Two helices against a helical target: a binder worked through one change at a time

The surface under discussion is a long, mostly helical face of an ESAT-6-like protein from Nocardiaceae. Proteins of this family are small and helical, and the sequence used here may be one domain of a longer chain. The binder is a minibinder of 88 residues, built mainly from two long helices that lie along that face. Every structure and every binding outcome in this talk came from a computer model; none was measured at the bench.

The target sequence was: MASYRVDTDQILALVAKARLIGQQIEQRIADVEHEVADLHIEWQGSAAEAHRAKHDTWQREMQDMKSALADLETAARAARARYLANVEHNKGMWP
The starting binder was: MKALKLIKSMMPSLKELIDEFEKLQKEIKKKAKKLSKSSDDDDEEEFEEEKRDIKKIARIIKLLREILPDLQELYYALEKIYKILKNQ

Here is the predicted structure of the unmutated complex.
């Protein structure tokens, strides 16, 4: 009984951690974009082309990852709600 | 599992981009070294511009390298979530 609640709480904590890490990655990518734009024009073209090609792919992948995290959070919250409902029906002691 | 595949694909593309910026930095350093040997006023001005770009590229490389451990930590967090859900 208690192990299922710990597992669902653990999943939600991991999702929150993953969301924070994702925000940090997005900020670092934005900082890179800023620095590339500040390069002198002589080097900006080559650096911008290499970065832009990867940036568009990474932006799409980060959005897909955010969607996956949202789905995991929804599933974890549903599982916790189901667990708590079962504890209440099976003669639970209220905490 | 799509998120784990995405992270796996991001790691090598990030390392490739770091390599590209490291190569660019080497090229700029070579140019700056040649300019530093000249007493021409235009070359001195260009030398200072190249020095600023070398610093910006160093910061870009640092920022990109900091994403690598973040991606790895994200991968482990997701892997653990999927493992817990699979064992449910």
């Amino acid at each position: 009984m208690a192990s299922y609640r710990v597992d669902t709480d653990q999943i939600l904590a991991l999702v929150a951690k993953a969301r924070l890490i994702g925000q940090q990655i997005e900020q670092r990518i934005a900082d890179v974009e800023h620095e590339v734009a500040d390069l002198h024009i002589e080097w900006q073209g080559s650096a911008a082309e290499a970065h832009r090609a990867k940036h568009d792919t990474w932006q799409r992948e980060m959005q897909d990852m955010k969607s996956a995290l949202a789905d995991l959070e929804t599933a974890a919250r549903a599982a916790r709600a189901r667990y708590l409902a079962n504890v209440e029906h099976n003669k639970g002691m209220w905490p | 599992m799509k998120a784990l595949k995405l992270i796996k694909s991001m790691m090598p593309s990030l390392k490739e981009l770091i390599d590209e910026f490291e190569k660019l930095q080497k090229e700029i350093k070579k140019k700056a070294k040649k300019l530093s040997k000249s007493s021409d006023d235009d070359d001195e001005e260009e030398f200072e511009e190249e020095k600023r770009d070398i610093k910006k590229i160093a910061r870009i490389i640092k920022l990109l390298r900091e994403i690598l451990p973040d991606l790895q930590e994200l991968y482990y967090a997701l892997e653990k979530i999927y493992k817990i859900l699979k064992n449910q």

On the target, a greasy strip ran the length of the covered face. Near one end sat I11, L14 and L72; in the middle came A18, I21, I25 and M65; towards the other end lay V32, V36, L39, W43, A47 and W58. Charged residues flanked the strip: K17, R28 and K54 were basic, while E35, E61 and D64 were acidic. The binder's helix 1 covered the W43, A47 and W58 side. Its helix 2 ran from the loop around H40 down to I11, placing leucines and isoleucines on the strip and acids beside R28 and K17.

Each candidate below was made from the working design, meaning the best version at that moment, and was compared with it.

1. The first candidate carried two mutations, S9K in helix 1 and D53N in helix 2. Binding verdict, S9K with D53N in the binder: predicted to be improved. S9 had hydrogen-bonded to the target's E61, and K9 made only slight contact there. D53 had sat against L39, H40 and W43, with its side chain hydrogen-bonded to the backbone of H40; N53 rested on I41 instead. Removing a negative charge near the target's E42 may have helped, but the two mutations were never separated. Both were carried forward in the working design.

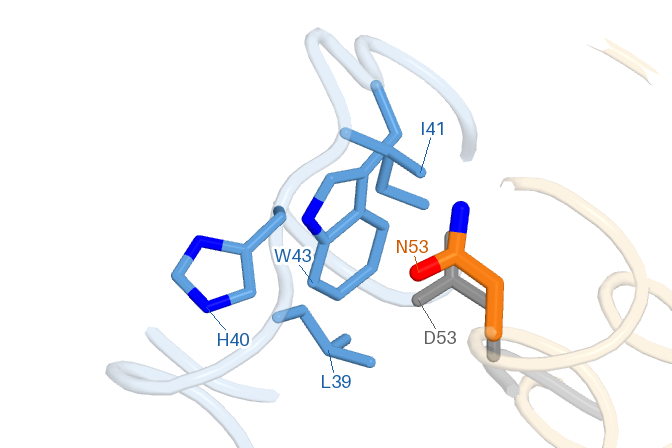
D53N in close-up, with the old side chain in gray, the new one in orange and target residues L39, H40, I41 and W43 in blue. Only one of the repeated predictions is pictured each time, with dashes for its possible hydrogen bonds; the discussion ignores those that don't recur across predictions.

2. The next candidate carried F21Y, in helix 1. Following F21Y, the binder–target complex showed unchanged predicted binding. F21 had nestled among the target's V36, W43, A47 and H51, while Y21 kept only H51. Tyrosine is still a large aromatic, which may be why the loss of neighbors cost so little, though its hydroxyl brought no visible gain. The working design kept F21.

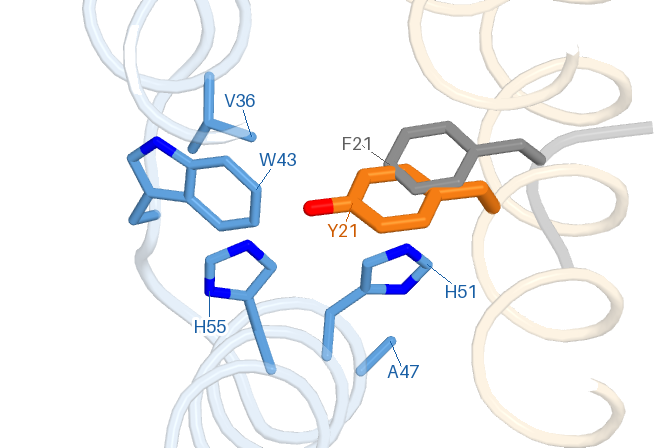
F21Y in close-up, with target residues V36, W43, A47, H51 and H55.

3. Then came K80Q, near the end of helix 2. When K80Q was introduced into the working design, predicted binding to the target was left essentially unchanged. K80 had lain along the target's L14, and Q80 only grazed it. L14 is greasy and offers no charge to pair with, so swapping a charged side chain for a neutral polar one probably mattered little. K80 stayed.

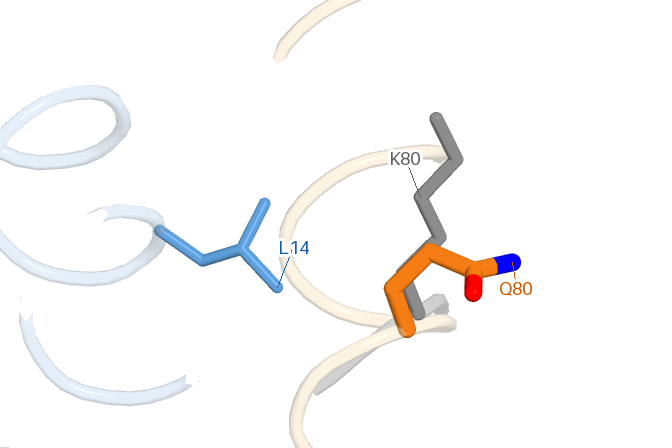
K80Q in close-up, with target residue L14.

4. The fourth candidate carried M1F, at the very start of the binder. Binding verdict, M1F in the binder: predicted to be worsened. M1 had made only a faint contact with the target's L72, and F1 made no steady contact at all. So slight a loss does not explain the drop, and the contacts offer no better reason. M1 remained in the working design.

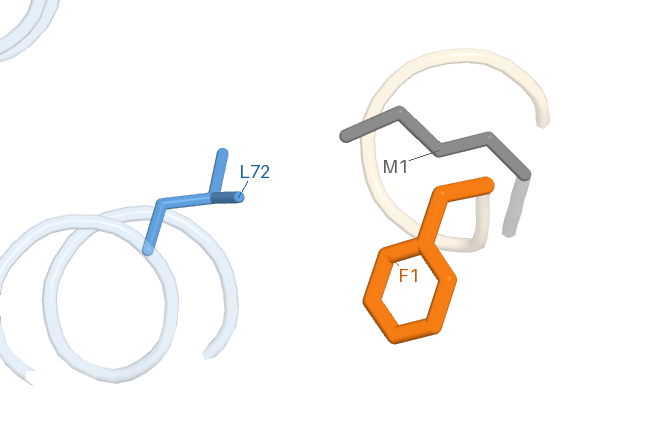
M1F in close-up, with target residue L72.

5. The following candidate carried L74A, in the middle of helix 2. Following L74A, the binder–target complex showed impaired predicted binding. L74 had filled the space beside the target's A18 and M65. A74 lost both and came only faintly near I21. K9 gained a salt bridge to E61 in this model, yet the result still fell. The likely reason is lost greasy contact, since alanine is much smaller than leucine. L74 was retained.

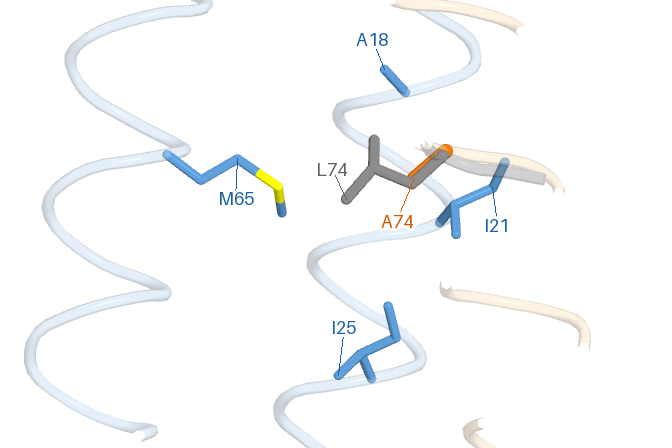
L74A in close-up, with target residues A18, I21, I25 and M65.

6. Next was E49D, near the start of helix 2. When E49D was introduced into the working design, predicted binding was left essentially unchanged. E49 had only brushed the target's H40, and the shorter D49 did not reach it steadily. With so little contact to lose and the negative charge preserved, a flat result was unsurprising. E49 stayed in place.

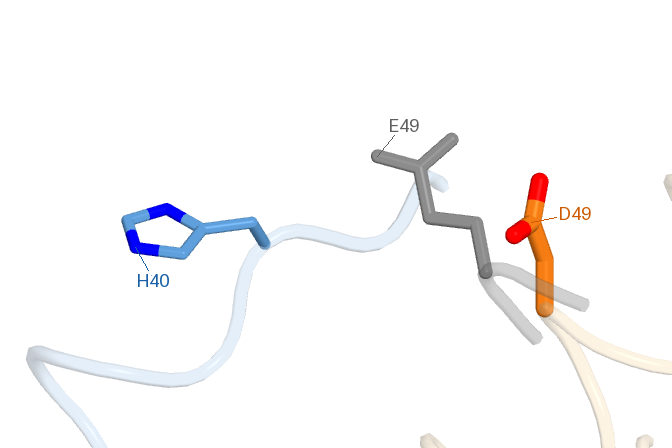
E49D in close-up, with target residue H40.

7. This candidate paired E20L with L24M, one helical turn apart in helix 1. Binding verdict, E20L with L24M in the binder: predicted to be worsened. E20 had hydrogen-bonded to the target's S46 and lain beside S46, A47 and A50; L20 kept only A47. M24 held the same two neighbors as L24, namely W43 and A47. The lost polar contact at S46 may have contributed, but the pair was tested only together, so neither mutation can be blamed. Neither was kept.

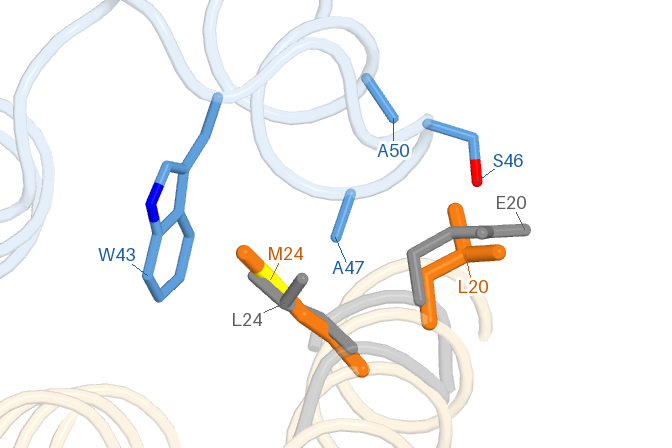
E20L and L24M in close-up, with target residues W43, S46, A47 and A50.

8. Another pair followed, I67Q and I81L, both in helix 2. Following I67Q and I81L, the binder–target complex showed unchanged predicted binding. I67 had rested on the target's R28; Q67 touched I25 and R28, and its side chain hydrogen-bonded to the backbone of I25. L81 lost V15 but kept L14 and L72, adding I11 and A76. Leucine and isoleucine are similarly greasy, so the strip probably stayed well covered, though the separate effects remain unknown. The working design did not change.

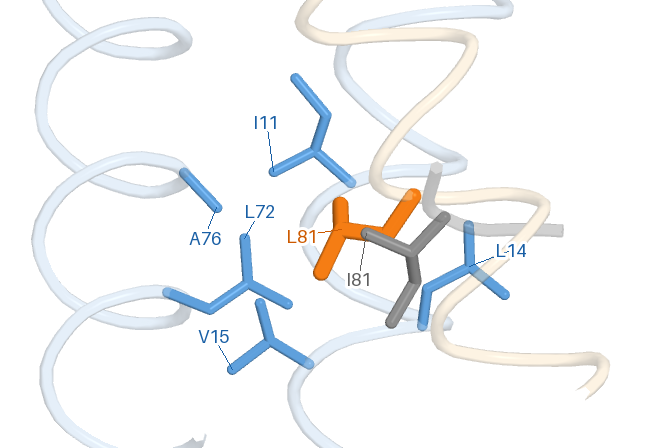
I81L in close-up, with target residues I11, L14, V15, L72 and A76.

9. The ninth candidate carried D70A, in helix 2. When D70A was introduced into the working design, predicted binding was left essentially unchanged. D70 had formed a salt bridge with the target's R28 and touched I25. A70 gave up the charge pairing but still met I25. The binder's E66 also sits beside R28, so a second acid there may have been partly redundant. D70 was kept.

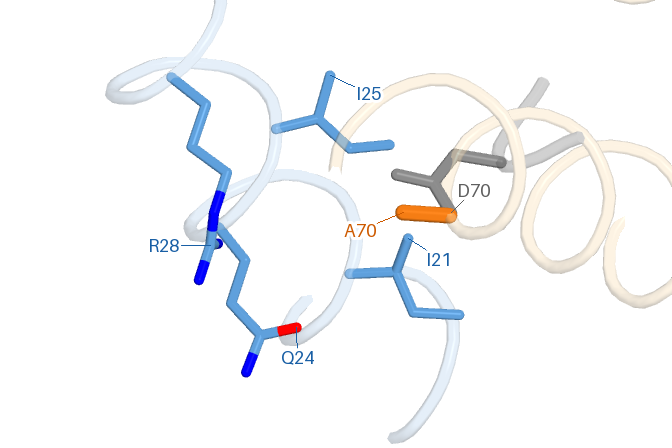
D70A in close-up, with target residues I21, Q24, I25 and R28.

10. Next, A3I in helix 1 was combined with Q88H at the binder's last residue. Binding verdict, A3I with Q88H in the binder: predicted to be steady. A3 had touched the target's M65, while I3 met A68 and L69. Q88 had only skimmed Y4, D7, T8, I11 and A79; H88 settled on D7 with a hydrogen bond. Helix 1 meanwhile lost contacts at S46 and A47, which may have offset those gains. Neither mutation went forward.

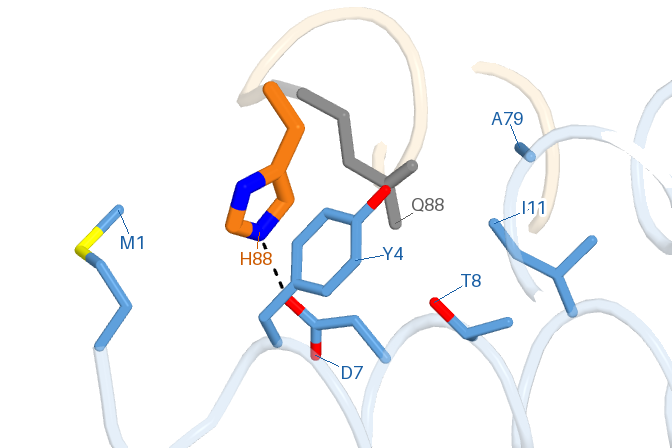
Q88H in close-up, with target residues M1, Y4, D7, T8, I11 and A79.

11. This candidate carried E16Y, in helix 1. Following E16Y, the binder–target complex showed unchanged predicted binding. E16 had formed a salt bridge with the target's K54. Y16 lost that pairing but lay against the same lysine. An aromatic ring can rest well on a lysine's long carbon chain, which plausibly made up for the missing charge. E16 stayed.

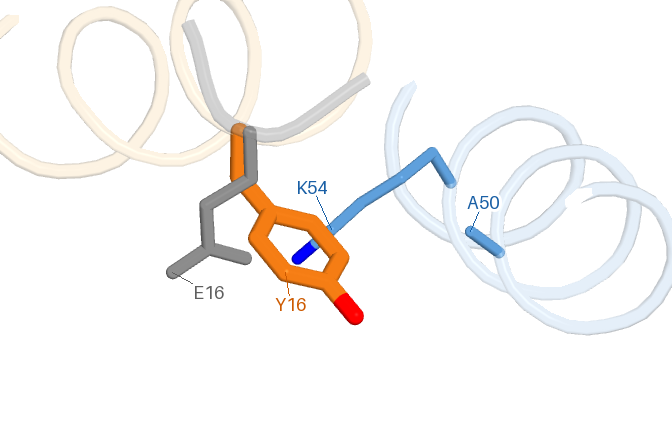
E16Y in close-up, with target residues A50 and K54.

12. The next candidate carried I60F, in helix 2. When I60F was introduced into the working design, predicted binding was weakened, and by a large margin. I60 had sat snugly among the target's E35, V36 and L39. With F60, the model could not settle on a trustworthy arrangement of the two proteins, so no new contacts can be read from it. The larger ring may simply not have fitted there. I60 was kept.

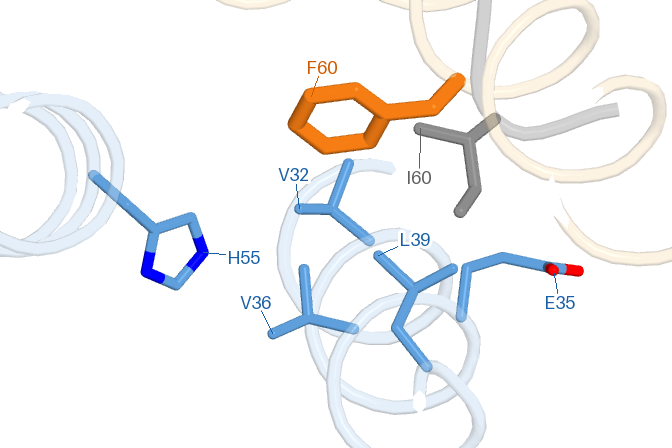
I60F in close-up, with target residues V32, E35, V36, L39 and H55.

13. The same position then received I60K. Binding verdict, I60K in the binder: predicted to be worsened. K60 gained a salt bridge with the target's E35 and still touched E35 and L39, but it lost V36. The whole binder also shifted in the model, and helix 1 gave up contacts with E61, M65 and W58. Putting a charge where a greasy side chain had met V36 probably cost more than the new pairing returned. I60 stayed once more.

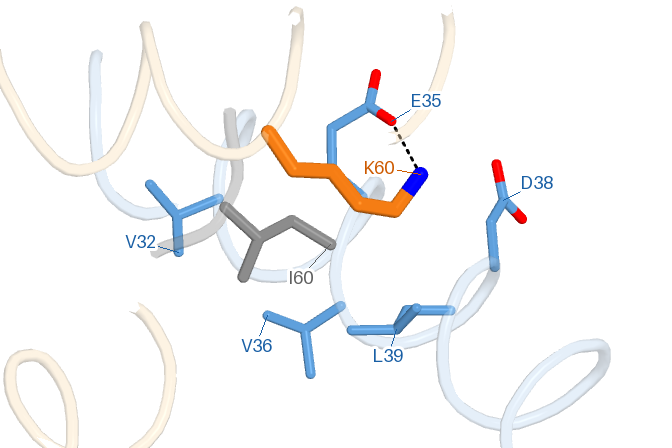
I60K in close-up, with target residues V32, E35, V36, D38 and L39.

14. Position 49 came up again with E49N. Following E49N, the binder–target complex showed unchanged predicted binding. E49 had made only light contact with the target's H40, and N49 made none that held. Here the negative charge was removed rather than shortened, with the same flat result, which suggests that this side chain contributed little. E49 remained.

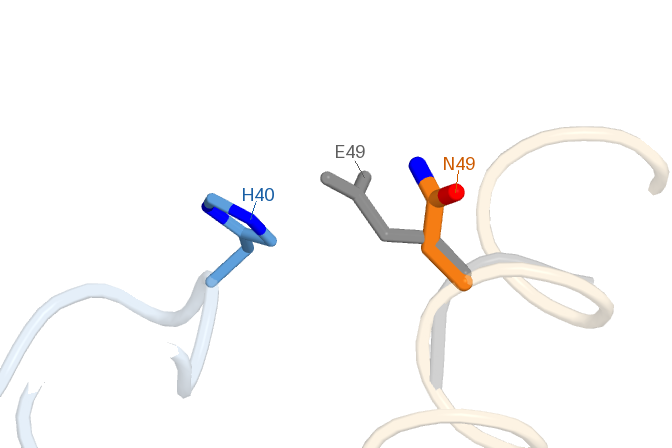
E49N in close-up, with target residue H40.

15. The next candidate carried Q88I, at the end of the chain. When Q88I was introduced into the working design, predicted binding to the target was improved. Q88 had only grazed the target, whereas I88 settled against T8, A79 and Y83. A greasy side chain probably suits the mostly nonpolar patch offered by A79 and the ring of Y83. Q88I became part of the working design.

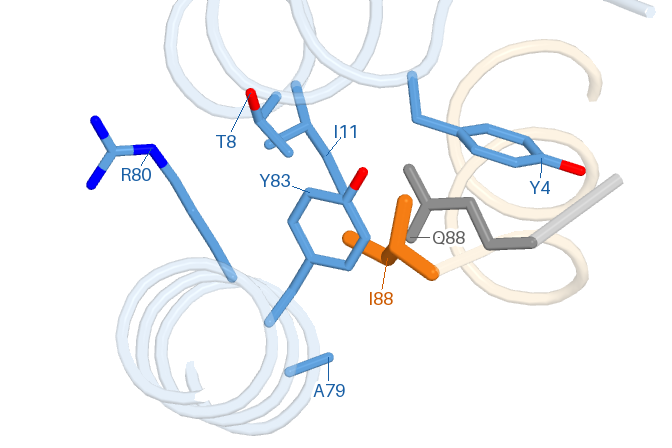
Q88I in close-up, with the old binder laid onto the new pose and target residues Y4, T8, I11, A79, R80 and Y83.

16. Then came L17M, in helix 1. Binding verdict, L17M in the binder: predicted to be improved. In the working design L17 had touched only the target's K54. M17 reached A47, A50, H51, K54 and W58, while the neighboring E20 lost its contacts with H51. Methionine is longer and more flexible than leucine, which may have let it cover more of this greasy pocket. L17M was carried forward.

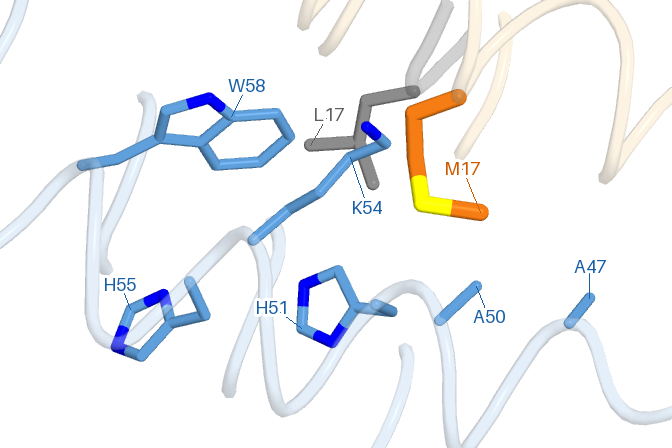
L17M in close-up, with target residues A47, A50, H51, K54, H55 and W58.

17. This candidate carried K56E, in helix 2. Following K56E, the binder–target complex showed unchanged predicted binding. The side chain of K56 had hydrogen-bonded to the backbone of the target's D38 and lain on L39. E56 kept L39 but lost the hydrogen bond. The surviving contact with L39 may have been the part that counted. K56 stayed.

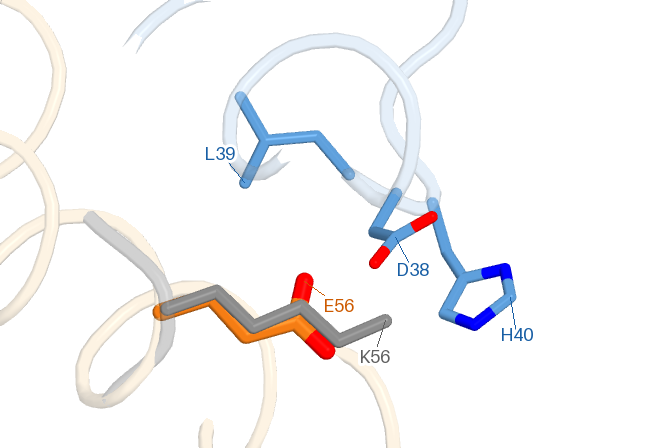
K56E in close-up, with target residues D38, L39 and H40.

18. F21Y returned, this time together with R52H in helix 2. When F21Y and R52H were introduced into the working design, predicted binding was left essentially unchanged. F21 had touched the target's V36, W43, A47 and H51; Y21 kept H51 and added a hydrogen bond to it. Neither R52 nor H52 made steady contact with the target. The new hydrogen bond may have balanced the lost greasy contacts. Neither mutation was adopted.

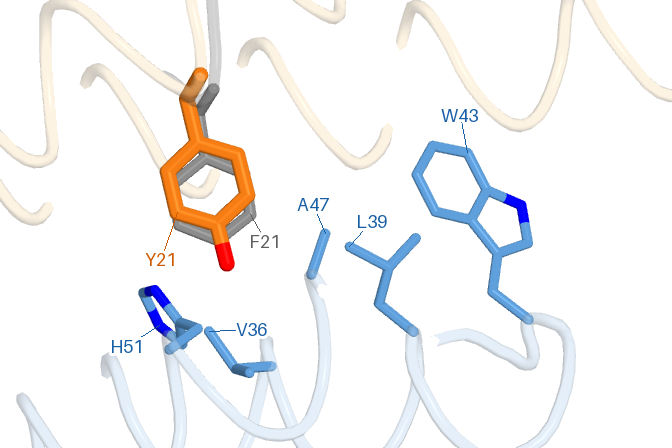
F21Y in close-up, with target residues V36, L39, W43, A47 and H51.

19. The nineteenth candidate carried K2R, near the start of helix 1. Binding verdict, K2R in the binder: predicted to be steady. K2 had lain beside the target's D64. R2 moved to S67, where it formed a hydrogen bond, and to A68. Positive charge was preserved and one edge contact was traded for another, which fits a flat result. K2 was kept.

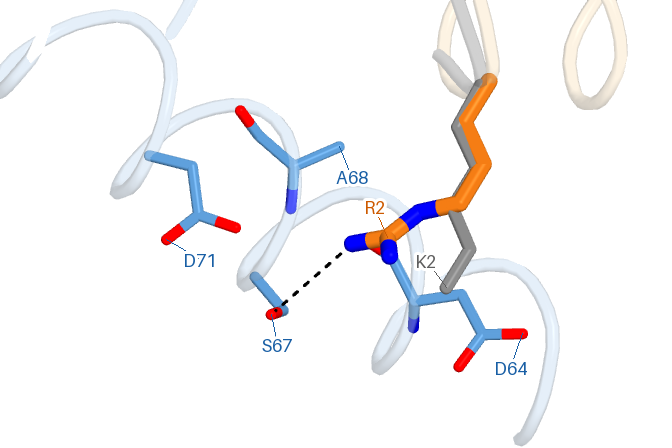
K2R in close-up, with target residues D64, S67, A68 and D71.

That closed the series. The best design overall was the one reached with L17M, which differed from the starting binder by S9K, L17M, D53N and Q88I. Its predicted binding was far better than the start's, and the model placed its interface with confidence.

The final binder was: MKALKLIKKMMPSLKEMIDEFEKLQKEIKKKAKKLSKSSDDDDEEEFEEEKRNIKKIARIIKLLREILPDLQELYYALEKIYKILKNI

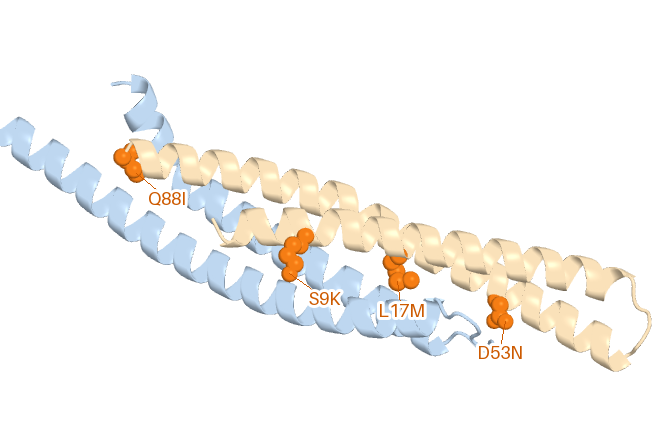
The whole final complex, with the target in pale blue, the binder in pale orange and the side chains that differ from the start as orange spheres.

What, then, does this target want from a binder? The predictions favor greasy side chains that fit the strip closely. At position 60, beside V36 and L39, they favor isoleucine over both phenylalanine and lysine. At 74, beside A18 and M65, they favor leucine over alanine. At 17, methionine covered the A47, H51 and W58 region better than leucine. At 88, isoleucine against A79 and Y83 was the choice that helped; histidine there, tested alongside A3I, did not.

Position 21 appears to need a large aromatic, although only phenylalanine and tyrosine were tried, with no clear preference. Position 81 accepted leucine for isoleucine, but only in company with I67Q.

Around the edges, the predictions were forgiving. Changes at 2, 16, 49, 56, 70 and 80 left binding about level, even where a salt bridge disappeared. The acids facing R28 and K17, E66 and E73, were never changed, so their worth is untested. The benefit of S9K with D53N belongs to the pair, as does the cost of E20L with L24M.

The predictions favor avoiding three things: extra bulk or charge at position 60, a shrunken side chain at 74, and phenylalanine at position 1, where the reason remains unclear.